The binder covers a largely helical surface of its target, the N-terminal domain of an ATP synthase F1 delta/epsilon subunit from Candidatus Shapirobacteria. Nonpolar side chains line this surface, with polar and charged ones along its edges.

Target sequence: MDKSKRTLSDFFNEASNLIGRIRSKELLSLTVRTRDKVLFEGEAKSVTSTNEIGVFSVLPQHANFISVIKEFLTVTKSSGEKVTFQTKTGLLKIWENEAHVFLDVLEPVEI

Starting minibinder, 64 residues: GSEEQLEIIRELLMSYGRALKVILGDPSLSLSEKRDRMLAVTAKHKARGQEIEAEFAAADAAAQ

Modelled complex:
């Protein structure tokens, strides 16, 4: 038995990790990235972009969805603050309340 | 003794549980606000727990 080595710090660290994972079903979990880096990672009220049909928004609990996107992507944060990214062509994937956005690389990869 | 030390730990954990229960039961708080306040309460109790464990280690060393 080595439970004597467990500390109060370990207990509270584990509690912090569990509490920090609490997520609102009223928010969308979102990652926005390029090939090389993550531009946004966090919770959002909505994401707005453009596809071949027109301008659209994704809200929490949206059905699973994949779209090519273009022109822009606007994130509305839980605060209501908006952040807009420019893109020529990108990909938006929604799967079980997780949104992944891949913005096109603005510079070509060396060939 | 060690029974006294265990009671101090028990009291810390009971205080922590009561503080969390108050936050969880507050209807004026969003889930996000509850999470943030529970993280703050957890950090406060962690700091107190570190003080308590240092006091126990000093007491144990002095008794040796």

All structures and outcomes here are model predictions, untested by experiment. Each trial mutates the parent sequence, meaning the best design so far, and is compared with it. Residues belong to the binder unless labelled as the target's.

Trial 1. What does L13→Y + M38→K + G49→Q do?

Prediction: It greatly destabilizes the complex, and no reliable binding pose emerges. In the parent, L13 on the first helix touches target F11, while on the second helix M38 touches target I19 and G49 grazes target L8. Polar groups may suit these oily neighbors poorly, but no single mutation can be blamed.

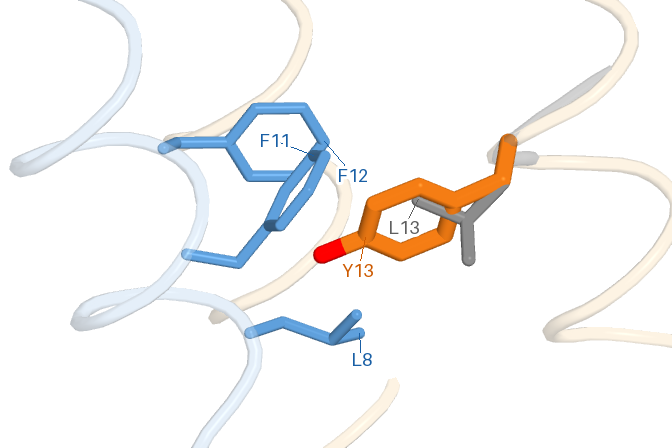
L13→Y overlaid on the parent's pose near target L8, F11 and F12, with the old side chain gray, the new one orange and the target's residues blue. These views use one predicted model apiece and draw its polar contacts as dashes; only those that persist from model to model count as bonds in the text.

Trial 2. How does I9→V + R35→L + E53→N compare?

Prediction: It performs about equally, so the parent stays. V9 still meets target L8. R35, on the second helix, had touched target I19, G20 and I22, hydrogen-bonded to the I22 backbone and formed a salt bridge with target E43. L35 instead rests on target I22 and R23. N53 trades target L8 for K5, the binder shifts, and D36 pairs with target R23, so gains may offset losses.

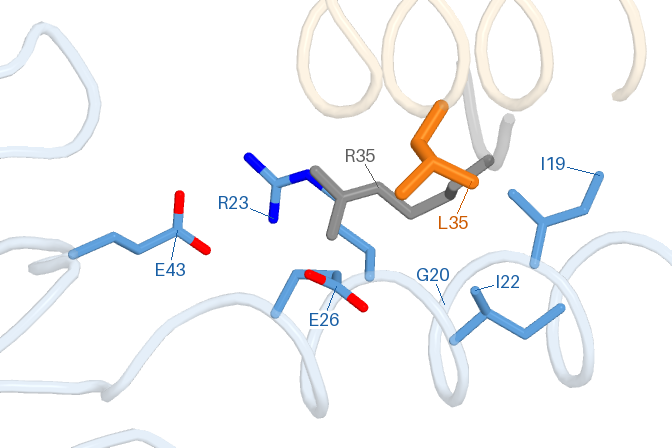
R35→L among target I19, I22, R23 and E43.

Trial 3. What follows from L31→F?

Prediction: Little changes, and the mutation is dropped. Near the start of the second helix, the ring keeps leucine's contacts with target I22 and S24 and adds R23, while R35 stops leaning on target I22.

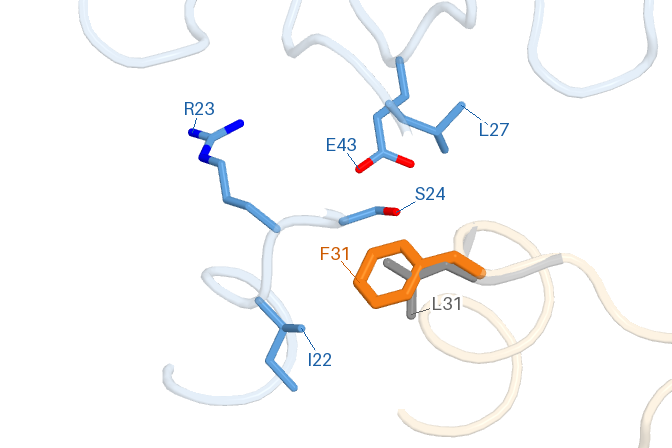
L31→F beside target I22, R23 and S24.

Trial 4. How does G49→F fare?

Prediction: It underperforms in silico, with no dependable pose. Glycine only brushes target L8, and a ring may not fit where the parent has no side chain.

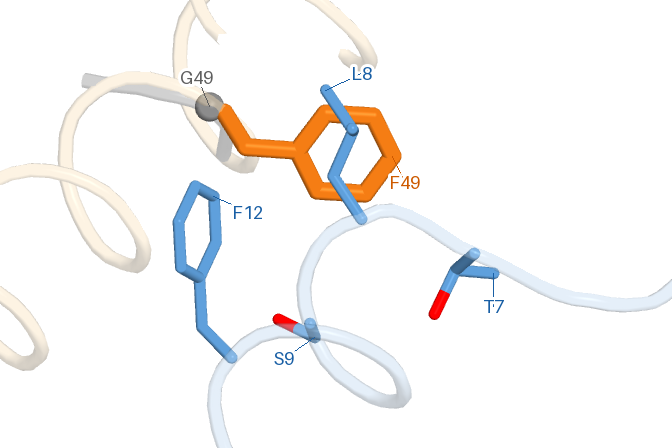
G49→F overlaid on the parent's pose near target T7, L8, S9 and F12.

Trial 5. What is the effect of R35→I?

Prediction: It is a far better predicted binder and becomes the parent sequence. Isoleucine gives up arginine's hydrogen bond and salt bridge and lies against target I22 and R23. L31 moves from target I22 to E26 and L27, and loop residue S30 reaches target S79. A compact nonpolar side chain probably lets this end of the binder seat more snugly.

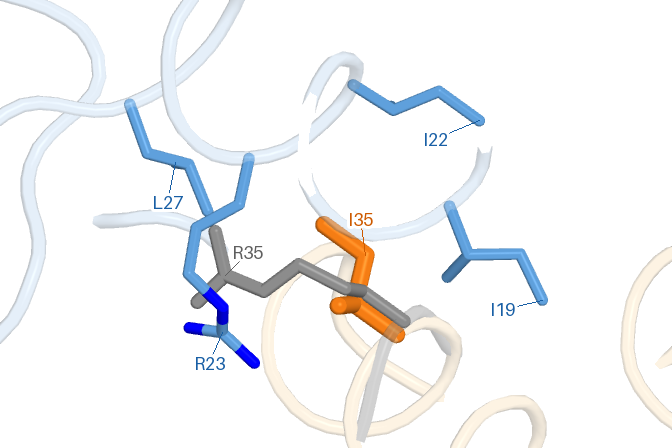
R35→I with target I19, I22, R23 and L27.

Trial 6. What happens with S32→D?

Prediction: The variant underperforms badly in silico. S32, early in the second helix, hydrogen-bonds to target E43 and S78. Aspartate forms a salt bridge with target R23 instead, while S30 loses target S79 and L31 loses target L27. The new charge pair apparently cannot replace serine's close fit.

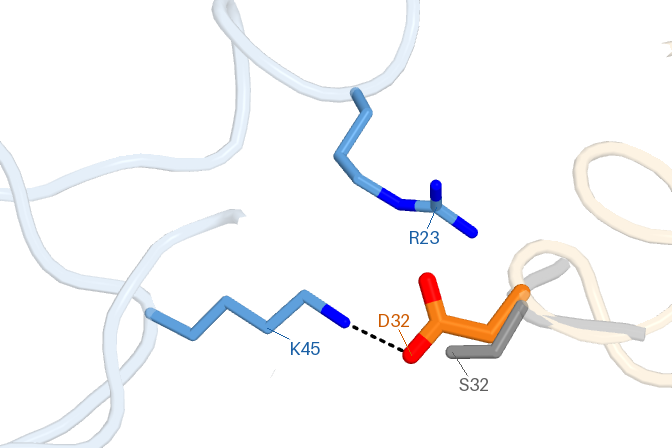
S32→D near target R23 and K45.

Trial 7. And L31→A?

Prediction: The complex is strongly destabilized. Leucine rests on target E26 and L27, and its backbone hydrogen-bonds to that of target S78. Alanine holds no lasting contact, and S32 loses its bond to target E43, suggesting that leucine's bulk also positions its neighbor.

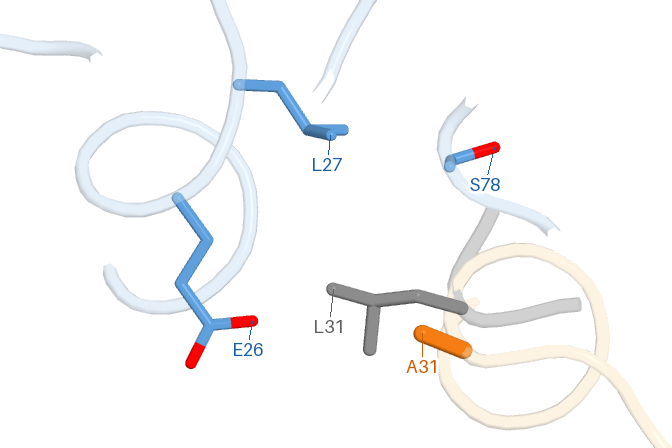
L31→A near target E26, L27 and S78.

Trial 8. What does I9→F + L12→V + L31→F bring?

Prediction: It is a much poorer predicted binder. On the first helix, F9 still touches target L8, and V12 still touches target L8 and F12. F31 adds target I22 but lacks the backbone bond to target S78. S32 also loses target S78, and I35 loses target I22. Disruption there is a plausible cause, though the mutations cannot be separated.

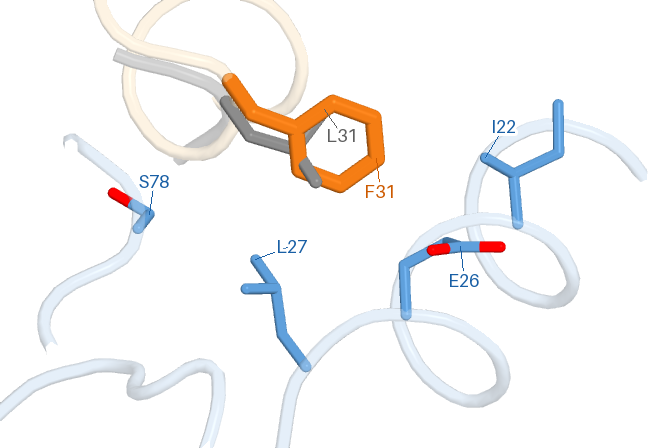
L31→F among target I22, E26, L27 and S78.

Trial 9. How does S32→H perform?

Prediction: It sharply destabilizes the complex, leaving no trustworthy pose. Histidine can form hydrogen bonds, but its ring is probably too large for serine's place between target E43 and S78.

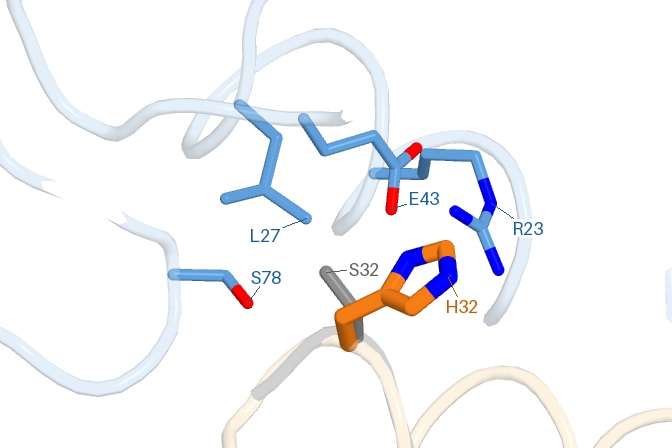
S32→H overlaid on the parent's pose near target R23, E43 and S78.

Trial 10. What comes of S32→E + I35→Q + T42→V?

Prediction: It falls far behind in silico and has no reliable pose. Serine's hydrogen bonds and isoleucine's nonpolar packing are both at stake, as is the contact of T42, midway along the second helix, with target F12 and S16. Their separate costs are unknown.

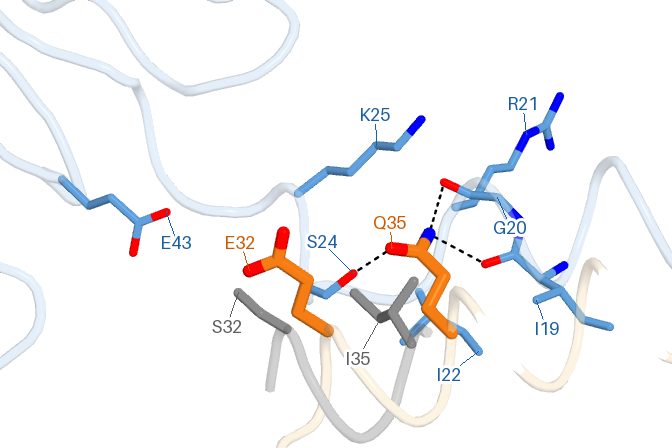
I35→Q and S32→E near target I19, I22, S24 and E43.

Trial 11. What does I9→V + L12→F + I52→M do?

Prediction: It outperforms in silico and becomes the parent sequence, carrying all three mutations forward. Binder F12 meets target L8 and F12 as leucine did, perhaps covering them more fully. V9 only skims target L8, and position 52 has no stable contact before or after. S30 gains a hydrogen bond to target S78. No mutation can be credited alone.

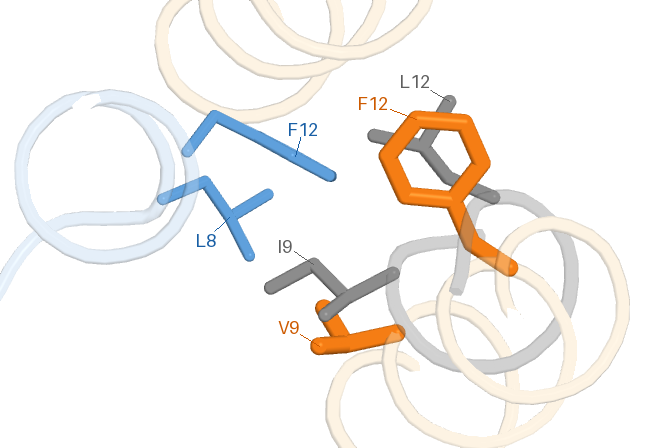
L12→F and I9→V beside target L8 and F12.

Trial 12. How about V9→I + S32→E + I35→Q?

Prediction: The complex is greatly destabilized, with no settled pose. Isoleucine at position 9, beside target L8, served in earlier parents. Suspicion therefore falls more on glutamate near the acidic target E43 and polar glutamine against target I22.

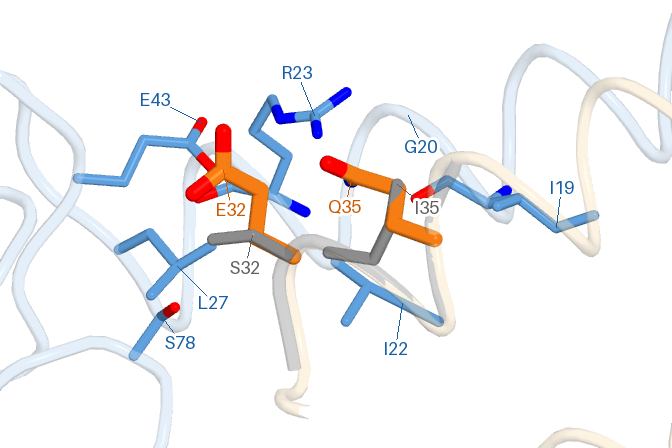
I35→Q and S32→E overlaid on the parent's pose near target I22, R23, E43 and S78.

Trial 13. Where does Y16→F + S32→E + A57→D lead?

Prediction: It is a far poorer predicted binder. On the first helix, F16 keeps tyrosine's contacts with target F11 and F12 and adds A15. D57 forms a salt bridge with target K5, where alanine had no lasting partner. However, E32 bonds to target S78 but not E43, S30 loses target S78 and S79, and L31 loses target L27. This resembles the damage from S32→D, making glutamate the likeliest cause.

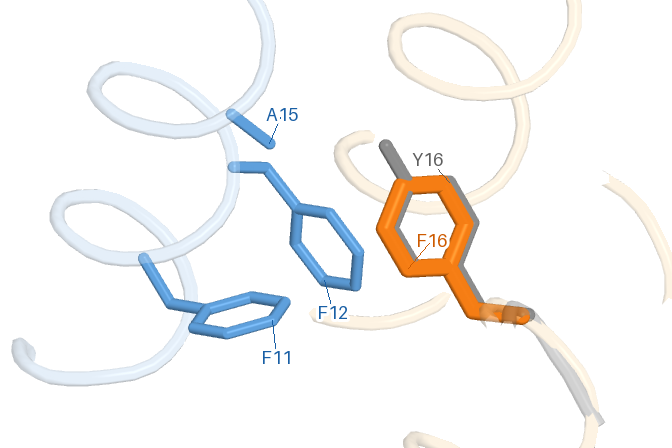
Y16→F with target F11, F12 and A15.

Trial 14. What is the result of L13→V?

Prediction: Stability is essentially unchanged, and the parent stays. Valine keeps target F11 but no longer reaches target F12, while Y16 picks up target A15. A smaller nonpolar residue seems tolerated here.

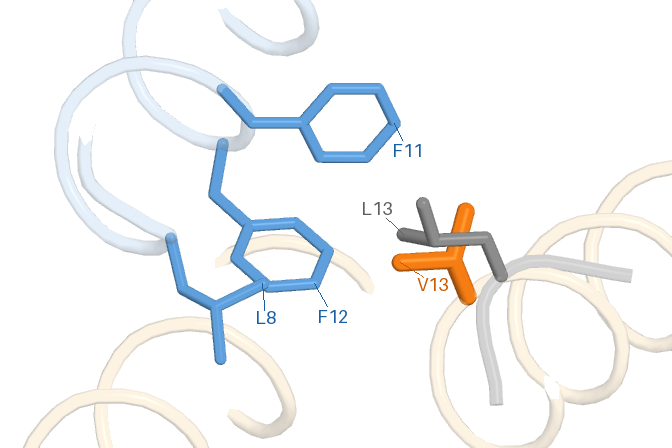
L13→V near target L8, F11 and F12.

Trial 15. What does I35→R do in this parent?

Prediction: It strongly destabilizes the complex. Arginine touches target I19 and I22 and regains the hydrogen bond to the I22 backbone, but brings its positive charge close to target R23. S30 loses target S78 and S79, and L31 loses target E26. Repulsion and poorer seating may both contribute.

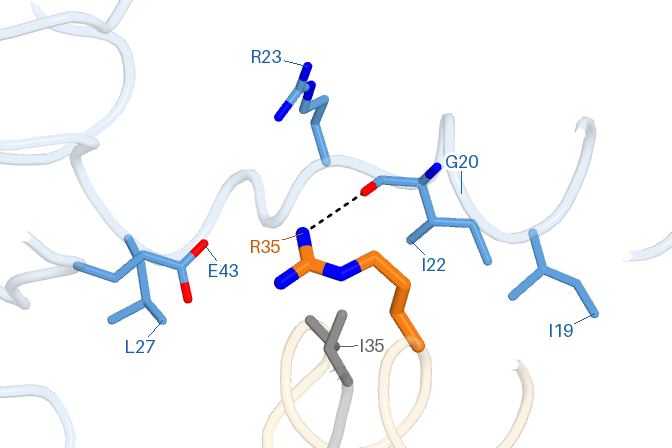
I35→R among target I19, I22, R23 and E43.

Trial 16. And I35→E?

Prediction: It underperforms by a wide margin in silico, and no credible pose is found. Glutamate could in principle pair with target R23, yet both charges fare badly here. Nonpolar packing against target I22 and R23 probably matters more.

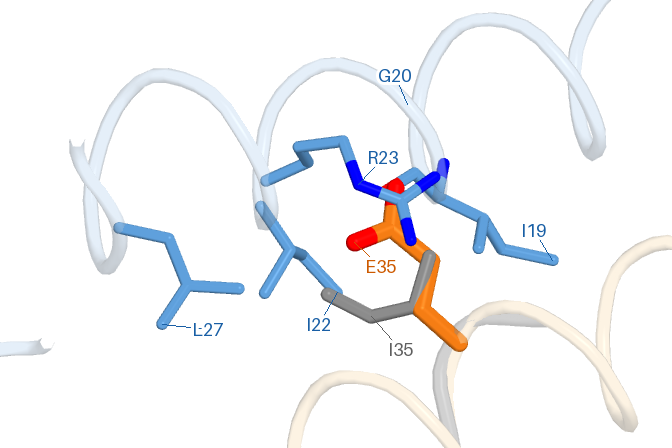
I35→E overlaid on the parent's pose near target I19, I22 and R23.

Trial 17. How does F12→V + I35→V + K46→Y fare?

Prediction: It is a much poorer predicted binder. V12 keeps target F12 but loses target L8, while V35 retains target I22 and R23. On the second helix, Y46 touches target S9, F12 and N13 without lysine's hydrogen bond to N13. S30 loses its bond to target S78. Smaller nonpolar side chains and missing hydrogen bonds could each play a part.

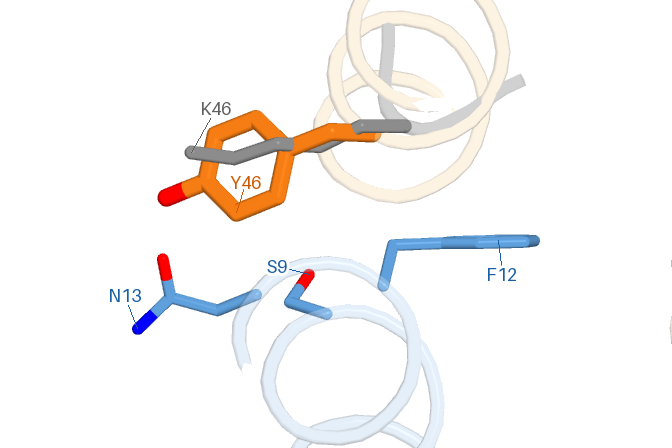
K46→Y beside target S9, F12 and N13.

Trial 18. What happens with E53→M?

Prediction: It is on a par in silico and is not kept. Late in the second helix, glutamate touches target T7 and L8 and hydrogen-bonds to the L8 backbone. Methionine lies against target S4, K5 and L8, and this packing may compensate for the lost bond.

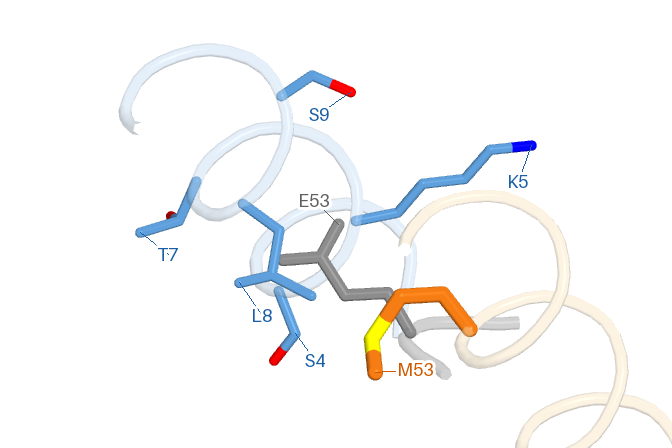
E53→M near target S4, K5, T7 and L8.

Trial 19. What is the effect of Y16→F + S32→E + I35→E?

Prediction: The complex is severely destabilized and lacks a dependable pose. Acidic residues replace both the serine bonded to target E43 and S78 and the isoleucine on target I22 and R23. I35→E was very costly alone, so this says little about Y16→F.

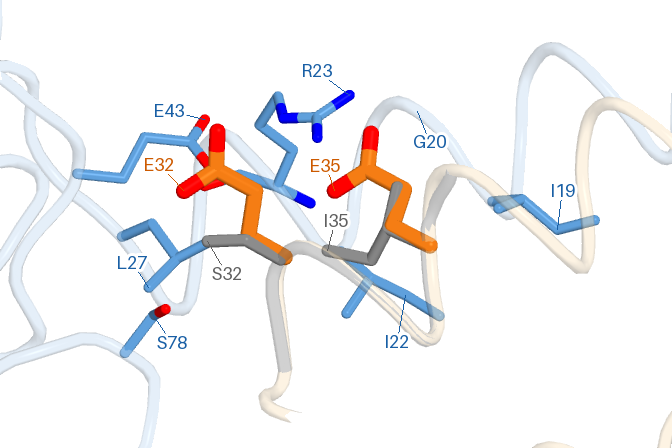
I35→E and S32→E overlaid on the parent's pose near target I22, R23, E43 and S78.

The best design comes from trial 11 and carries I9→V + L12→F + R35→I + I52→M. It is a far better predicted binder than the start, and its interface is modelled with confidence.

Final sequence: GSEEQLEIVREFLMSYGRALKVILGDPSLSLSEKIDRMLAVTAKHKARGQEMEAEFAAADAAAQ

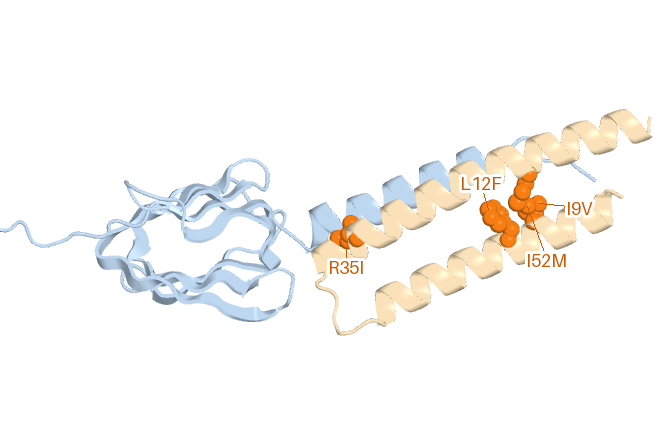
The whole final complex, with the target pale blue, the binder pale orange and side chains that differ from the start as orange spheres.

The predictions favor nonpolar cover along the target's helix. Binder F12, L13 and Y16 gather around target L8, F11 and F12, while M38, L39, T42 and H45 line the stretch from target F12 to I19. K46 hydrogen-bonds to target N13, and D36 pairs with target R23. Valine at 13 and methionine at 53 are tolerated.

The clearest predicted preferences lie at the start of the second helix: isoleucine at 35 against target I22 and R23, small polar serine at 32 bonded to target E43 and S78, and leucine at 31 against target E26 and L27, with S30 close to target S78 and S79. The predictions argue against either charge at 35, acidic or bulky residues at 32, alanine at 31 and a large ring at 49, and they give no reason to trade a close fit for an extra salt bridge.